# Fitting a nanobody to a DUF2695 domain-containing protein

A surface that mixes charged and nonpolar side chains poses a chemical problem: a binder must cover the nonpolar groups without stranding the neighbouring charges away from water. The site on this bacterial DUF2695 domain-containing protein is such a surface, with leucine, isoleucine, alanine and tyrosine set among acidic and basic residues.

Target sequence: MPSKEEKKRRQTIRKAIVKKQRAQELAQVPISGSDLKDLFAFVDKKLESAGCDHTMRHTLAFLEQRNLAKERIIAWLAEHDGYCDCEVIANVEEHWIEITGDQNA

Starting nanobody: QVQLVESGGGLVQPGGSLRLSCAASGFTDSFVAMYWVRQAPGKGPEWLSHMILFLGMTKYTDSVKGRFTISRDNAKNTLYLQMNSLKPDDTAVYYCVAQDLSDGDSLYWGQGTQVTVSS

Co-folded model of the target and the binder:
């Protein structure tokens, strides 16, 4: 049976691996945190008033207004199951909260 | 000018298969999302599957996952929907839809092709 010191050492290593993985995920995000928060707020408001037509029309409108890199951002959204405006809110925002919000900020 | 022409619909028995085609023209690059949408009598449109062309990434609604497969022939600029294990509930008009990702308001529809699943 592993000692208490060995169990604590293993736990410290696992925490370091998770922290490194989150930092790597954050570095791959192709849009600033502030722009991303604004995107989520913009899309959520549009869905309340106009609904989801199963496309990315509101997301694309936001990216156009801010002159953001559509190709890289769309690829990242799709990688995290954001294929339409509803999914950007339901799936991509949840992912963003996970990689940033778990840090007790 | 963007044009989408569906084909491959018809009458099929339950458990059968069909392959729908959507011939696409007028796109200048792969910065496009393509969709299959169906509308059964008395029901609203159901968005079944889509593909982001420049990524080759696909997604399916739960009702068709595992039975339907979206694919593309880049040489022919043609989108396919392979439909297996067809059920009477799959009876609908099937549409090919395209969105130019450079302009969120540019959404193009095909004419639709009828699929009827009946014994």
């Amino acid at each position: 049976m592993p000692s208490k010191e060995e169990k604590k050492r293993r736990q410290t290593i696992r925490k370091a691996i998770v922290k490194k993985q989150r930092a790597q995920e954050l570095a791959q995000v192709p849009i600033s945190g502030s722009d991303l928060k604004d995107l989520f707020a913009f899309v959520d408001k549009k869905l309340e008033s106009a609904g989801c037509d199963h496309t990315m029309r509101h997301t694309l409108a936001f990216l156009e207004q801010r002159n953001l890199a559509k190709e890289r951002i769309i690829a990242w959204l799709a990688e995290h199951d954001g294929y339409c405006d509803c999914e950007v809110i339901a799936n991509v925002e949840e992912h963003w909260i996970e990689i940033t919000g778990d840090q007790n900020a | 000018q963007v044009q989408l022409v569906e084909s491959g619909g018809g009458l099929v028995q339950p458990g059968g298969s069909l392959r729908l085609s959507c011939a696409a023209s007028g796109f200048t690059d792969s910065f496009v999302a393509m969709y299959w949408v169906r509308q059964a009598p008395g029901k609203g449109p159901e968005w079944l599957s889509h593909m982001i062309l420049f990524l080759g990434m696909t997604k399916y609604t739960d009702s068709v996952k595992g039975r339907f497969t979206i694919s593309r022939d880049n040489a022919k600029n043609t989108l396919y929907l392979q439909m297996n294990s067809l059920k009477p509930d799959d009876t609908a008009v099937y549409y090919c839809v395209a969105q130019d990702l450079s302009d969120g308001d540019s959404l193009y529809w095909g004419q639709g092709t009828q699929v009827t699943v009946s014994s």

Residues are numbered sequentially along each chain, without an antibody numbering scheme, and the nanobody's three binding loops are called CDR1, CDR2 and CDR3. Each mutant is made from the best design so far, the current lead. All structures and outcomes here are computed predictions for the binding interface, not measurements.

## 1. V32->Y

Binder V32, in CDR1, has no steady contact with the target. The V32->Y mutant is predicted to bind more tightly than the starting design and becomes the current lead. Y32 makes no steady contact either, but binder I52 now rests against target I74. The benefit may be indirect, arising from the way the loops settle.

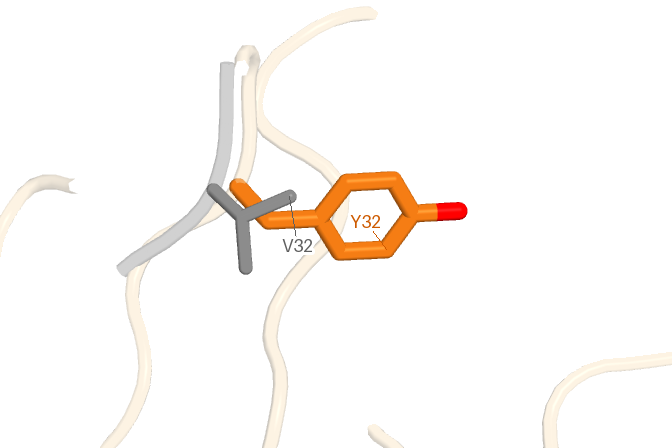
The V32->Y site, with the old side chain in gray and the new in orange; target residues, blue in these close-ups, are too distant to appear. The close-ups each come from a single predicted structure, whose polar contacts are dashed; a bond that most other predictions lack is treated as absent in the text.

## 2. M57->A

Binder M57, in CDR2, lies against target A78 and Y83. The sequence containing M57->A binds more tightly in the model, and the mutation is kept. Alanine gives up A78 but still reaches Y83. A methyl group apparently suffices here, perhaps sparing the cost of fitting a long, flexible chain into the interface.

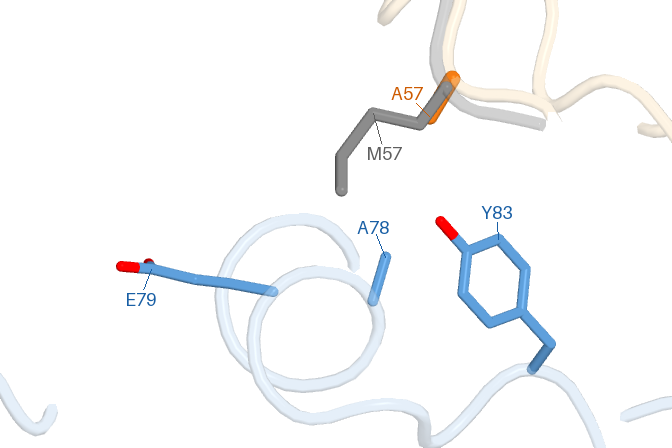
M57->A beside target A78, E79 and Y83.

## 3. F31->Q

Binder F31, in CDR1, meets K70, E71 and I74 on a target helix. With F31->Q, the nanobody is computed to bind far more weakly than the current lead, which stands. No reliable bound arrangement emerges, so the new contacts are unknown. Glutamine probably cannot replace the ring's broad nonpolar face.

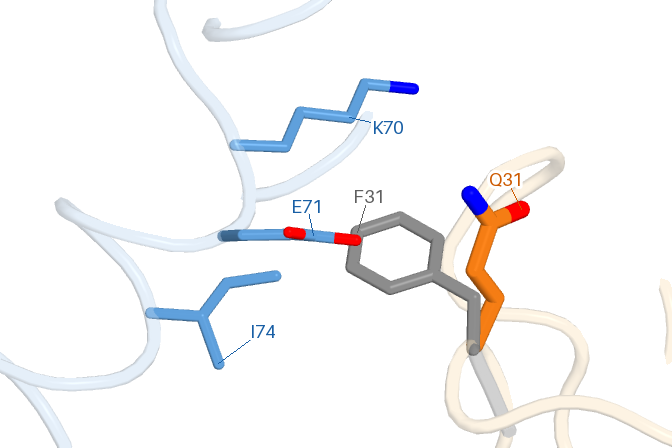
F31->Q with target K70, E71 and I74.

## 4. L55->E

Binder L55, in CDR2, touches target A75. Should L55->E be made, recognition of the target is expected to deteriorate sharply, so leucine stays. The mutant cannot be placed on the target with confidence. A plausible cause is that the carboxylate would lose water beside alanine's methyl group and gain no polar partner.

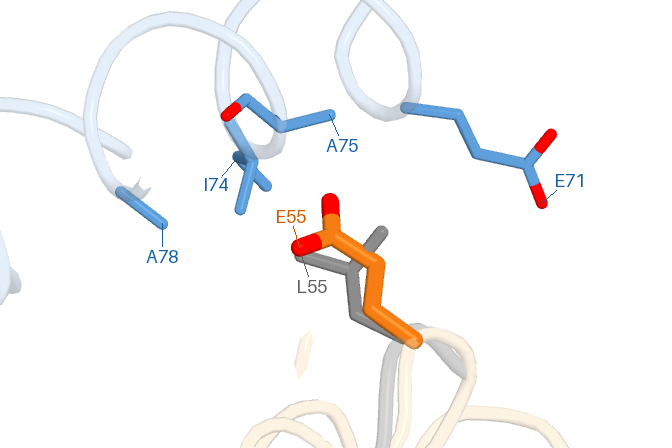
L55->E, laid onto the earlier design's pose, with target E71, I74, A75 and A78.

## 5. F31->H

Histidine puts a smaller aromatic ring where binder F31 covers target K70, E71 and I74. If F31->H is introduced, the predicted verdict for binding is severe impairment, and the lead is unchanged. The bound geometry is again uncertain. Together with glutamine, this suggests that the position needs nonpolar surface, and that aromaticity alone is insufficient.

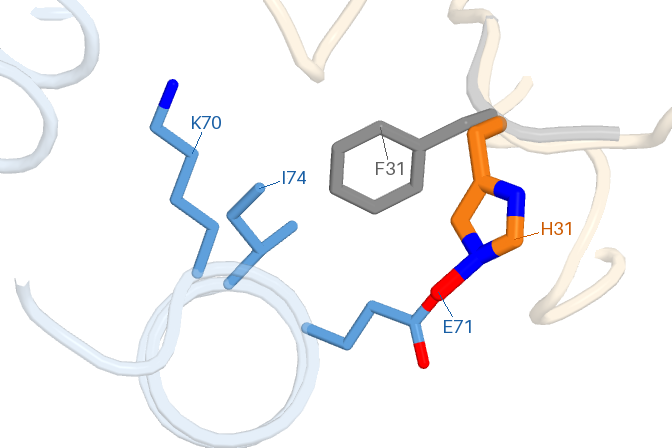
F31->H with target K70, E71 and I74.

## 6. G104->P

Binder G104, in CDR3, only grazes target R57 and L60. Modelled binding by the G104->P mutant surpasses that of the current lead, and proline is carried forward. Its ring sits against target R57, L60 and A61. Proline supplies carbon surface that glycine lacks and also restricts the backbone, so both packing and a stiffer loop may contribute.

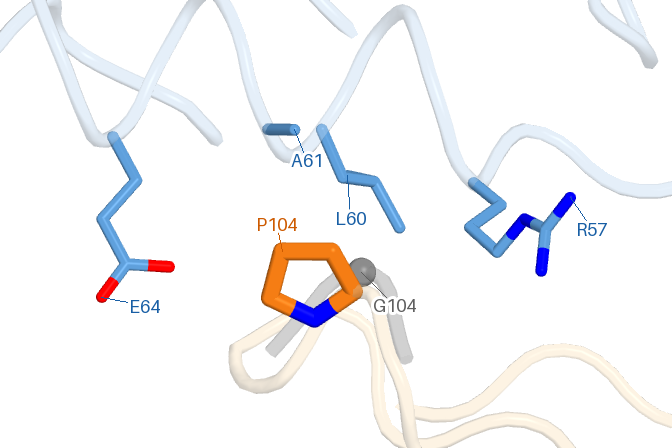
G104->P near target R57, L60, A61 and E64.

## 7. L101->F

Binder L101, in CDR3, bridges target L60 and I74. The L101->F mutant is predicted to bind far less tightly than the current lead and is set aside. There is no trustworthy complex to inspect. Both side chains are hydrophobic, so the larger phenyl ring may simply fit the space poorly.

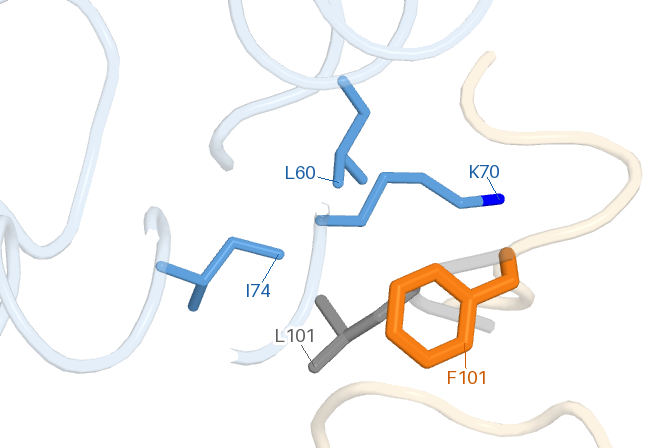
L101->F among target L60, K70 and I74.

## 8. F54->Q

Binder F54, in CDR2, rests on target E71 and I74. The sequence containing F54->Q binds much more loosely in the model, so phenylalanine remains. The mutant's position on the target is unresolved. A flexible amide is probably a poor substitute for a flat ring covering target I74 and the carbon chain of E71.

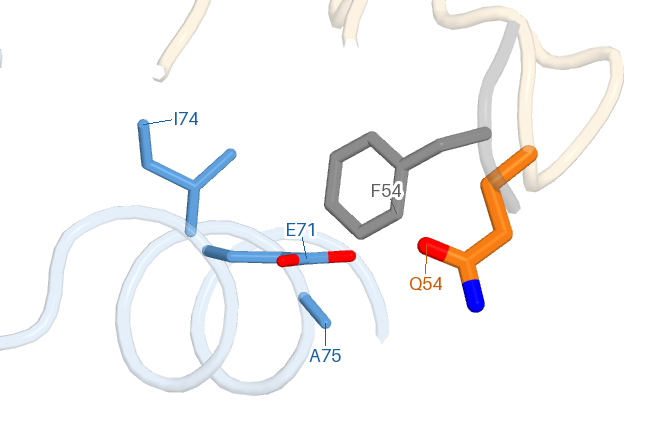
F54->Q beside target E71, I74 and A75.

## 9. L55->W

Tryptophan places a double ring where binder L55 meets target A75. With L55->W, the nanobody is computed to bind far more weakly than the current lead, which is retained. No dependable binding mode is found. Since glutamate also fares badly, the position seems sensitive to size as well as polarity.

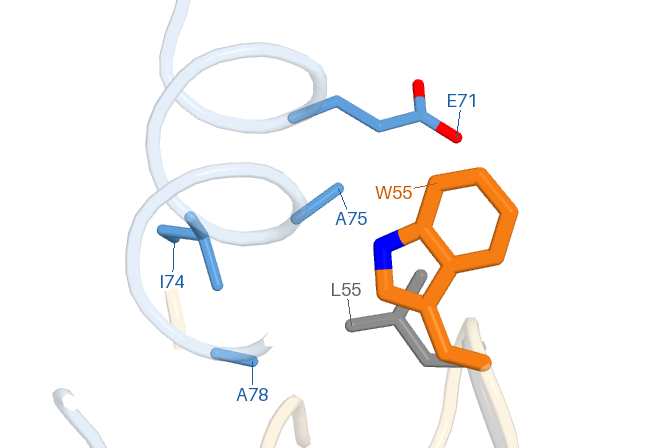
L55->W, laid onto the earlier design's pose, with target E71, I74, A75 and A78.

## 10. A33->S

Binder A33, in CDR1, makes no persistent target contact. Should A33->S be made, recognition is expected to improve greatly, and this mutant becomes the current lead. S33 only brushes target M56, but binder H50 gains a hydrogen bond to the backbone of target Y83. The small hydroxyl may help position its neighbours, since its own light contact hardly explains so large a gain.

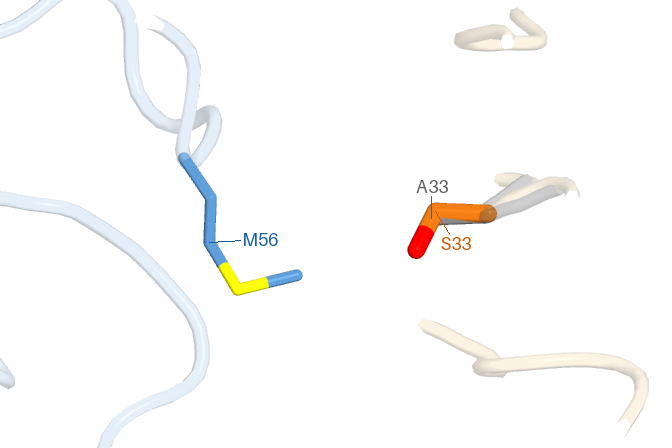
A33->S near target M56.

## 11. L101->H

Histidine puts a polar ring where binder L101 touches target L60 and I74. If L101->H is introduced, the predicted verdict for binding is essentially no change, and the lead keeps leucine.

H101 retains both partners. Binder H50 and I52 gain contact with target M56, and binder S102 gains a hydrogen bond to target K70. Meanwhile, binder F31 loses its packing against target K70 and I74, as does binder K59 against target E87. These shifts may cancel. Histidine may fit better than phenylalanine because it is smaller, although only the histidine mutant also carries S33.

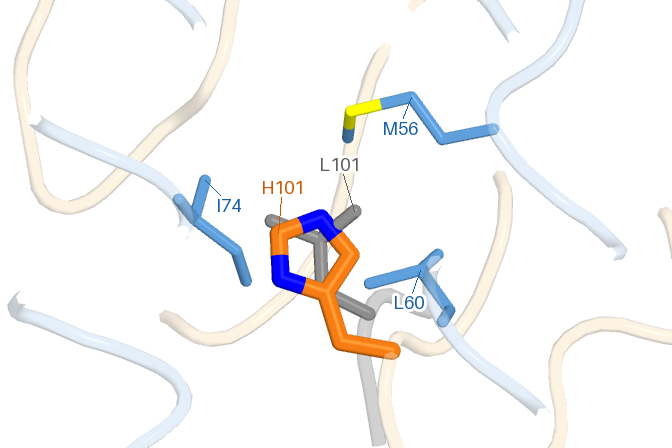
L101->H among target M56, L60 and I74.

## 12. L55->K

Lysine brings a long, positively charged chain to the contact between binder L55 and target A75. Modelled binding by the L55->K mutant trails that of the current lead, so it is dropped. Yet K55 keeps A75 and forms a salt bridge with target E79, while binder F54 also reaches A75. These contacts do not explain the decline. The ion pair may not repay the cost of dehydrating a charge and losing leucine's compact nonpolar shape.

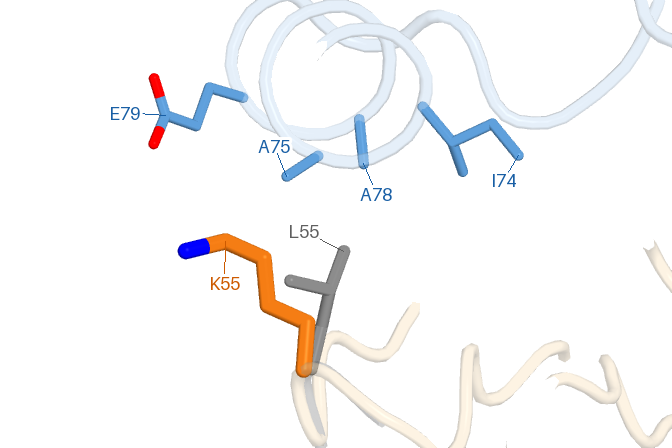
L55->K with target I74, A75, A78 and E79.

## 13. K59->N

Binder K59, in CDR2, forms salt bridges with target D81 and E87 and lies along Y83 and E87. The K59->N mutant is predicted to bind about as well as the current lead, which keeps lysine. N59 still touches target Y83 and hydrogen-bonds to E87. A neutral polar contact can apparently stand in for the salt bridges.

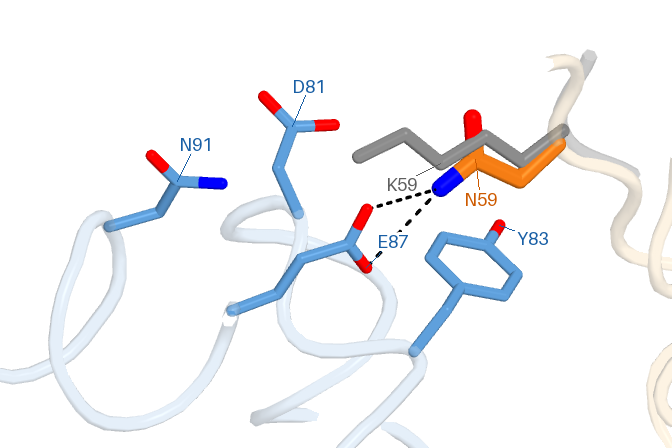
K59->N with target D81, Y83, E87 and N91.

## 14. S33->I

Binder S33 lightly touches target M56. The sequence containing S33->I binds much more loosely in the model, and serine stays. I33 merely skims target Y83. Binder H50 loses its hydrogen bond to the Y83 backbone, binder I52 leaves target I74, and binder K59 loses its salt bridge to target D81. The branched side chain probably displaces CDR2 residues in a way that the smaller alanine and serine do not.

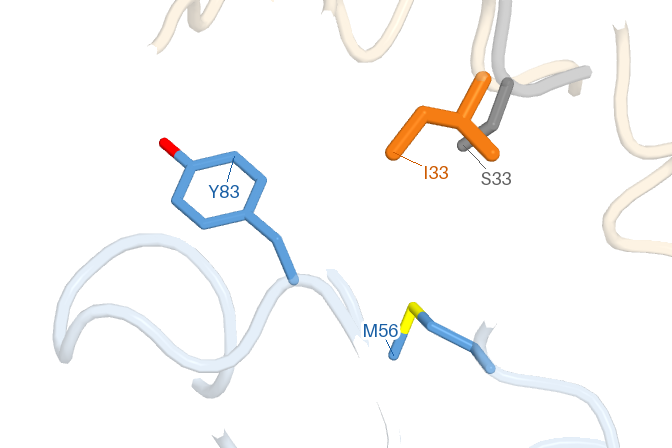
S33->I near target M56 and Y83.

## 15. K59->I

Isoleucine removes the charge of binder K59, which pairs with target D81 and E87 while its chain lies against Y83 and E87. With K59->I, the nanobody is computed to bind more weakly than the current lead, so lysine is retained. I59 contacts only Y83. Comparison with asparagine suggests that the target's acidic patch needs a polar partner, whether charged or neutral.

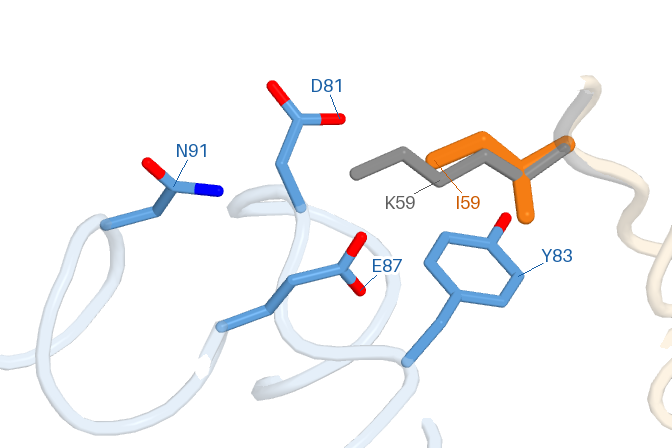
K59->I with target D81, Y83, E87 and N91.

## 16. F54->Y

Tyrosine adds a hydroxyl to the ring of binder F54, which covers target E71 and I74. Should F54->Y be made, recognition is expected to continue essentially unaltered, and the lead stays as it is. Y54 keeps both contacts and adds a hydrogen bond to the backbone of E71. That bond may only replace one to water; given the glutamine result, the ring appears to matter most.

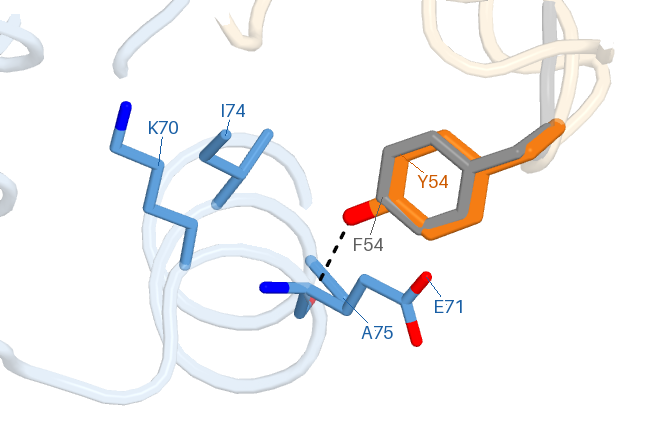
F54->Y beside target K70, E71, I74 and A75.

## The resulting design

The best design is mutant 10, which carries V32->Y, A33->S, M57->A and G104->P. It is predicted to bind far better than the starting nanobody, and its interface is modelled with confidence.

Final sequence: QVQLVESGGGLVQPGGSLRLSCAASGFTDSFYSMYWVRQAPGKGPEWLSHMILFLGATKYTDSVKGRFTISRDNAKNTLYLQMNSLKPDDTAVYYCVAQDLSDPDSLYWGQGTQVTVSS

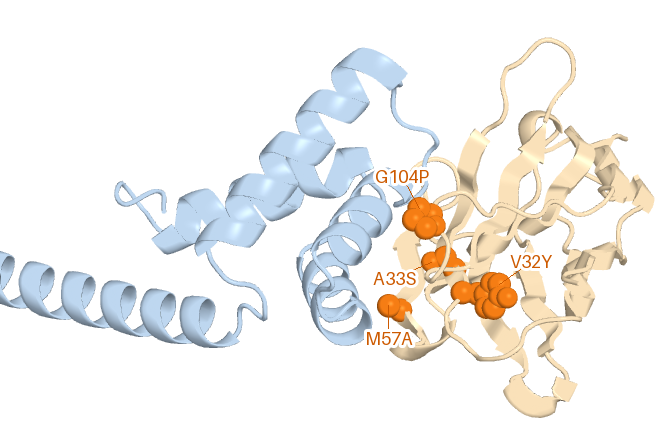
The whole final complex, with the target in pale blue, the binder in pale orange and the side chains that differ from the start as orange spheres.

## What this target wants from a binder

The predictions favor well-fitted, largely nonpolar cover for the target helix bearing K70, E71, I74 and A75. On the binder, this means phenylalanine at 31, phenylalanine or tyrosine at 54, and leucine at 55. Leucine or histidine at 101 spans target L60 and I74, while proline at 104 extends the interface over target R57, L60 and A61.

Around target Y83, which binder H50 and I52 contact, the predictions favor small residues and polar partners. Alanine suits binder position 57, serine suits 33, and lysine or asparagine at 59 engages target E87. Tyrosine at 32 seems to help indirectly. Binder Y35 and W47 meet target T55, though neither is tested by mutation.

The predictions disfavor glutamine or histidine at 31, glutamine at 54, charge or great bulk at 55, phenylalanine at 101, and isoleucine at 33 or 59. They favor preserving the existing nonpolar contacts and adjusting the residues around them, since an added salt bridge or hydrogen bond does not by itself ensure a better design.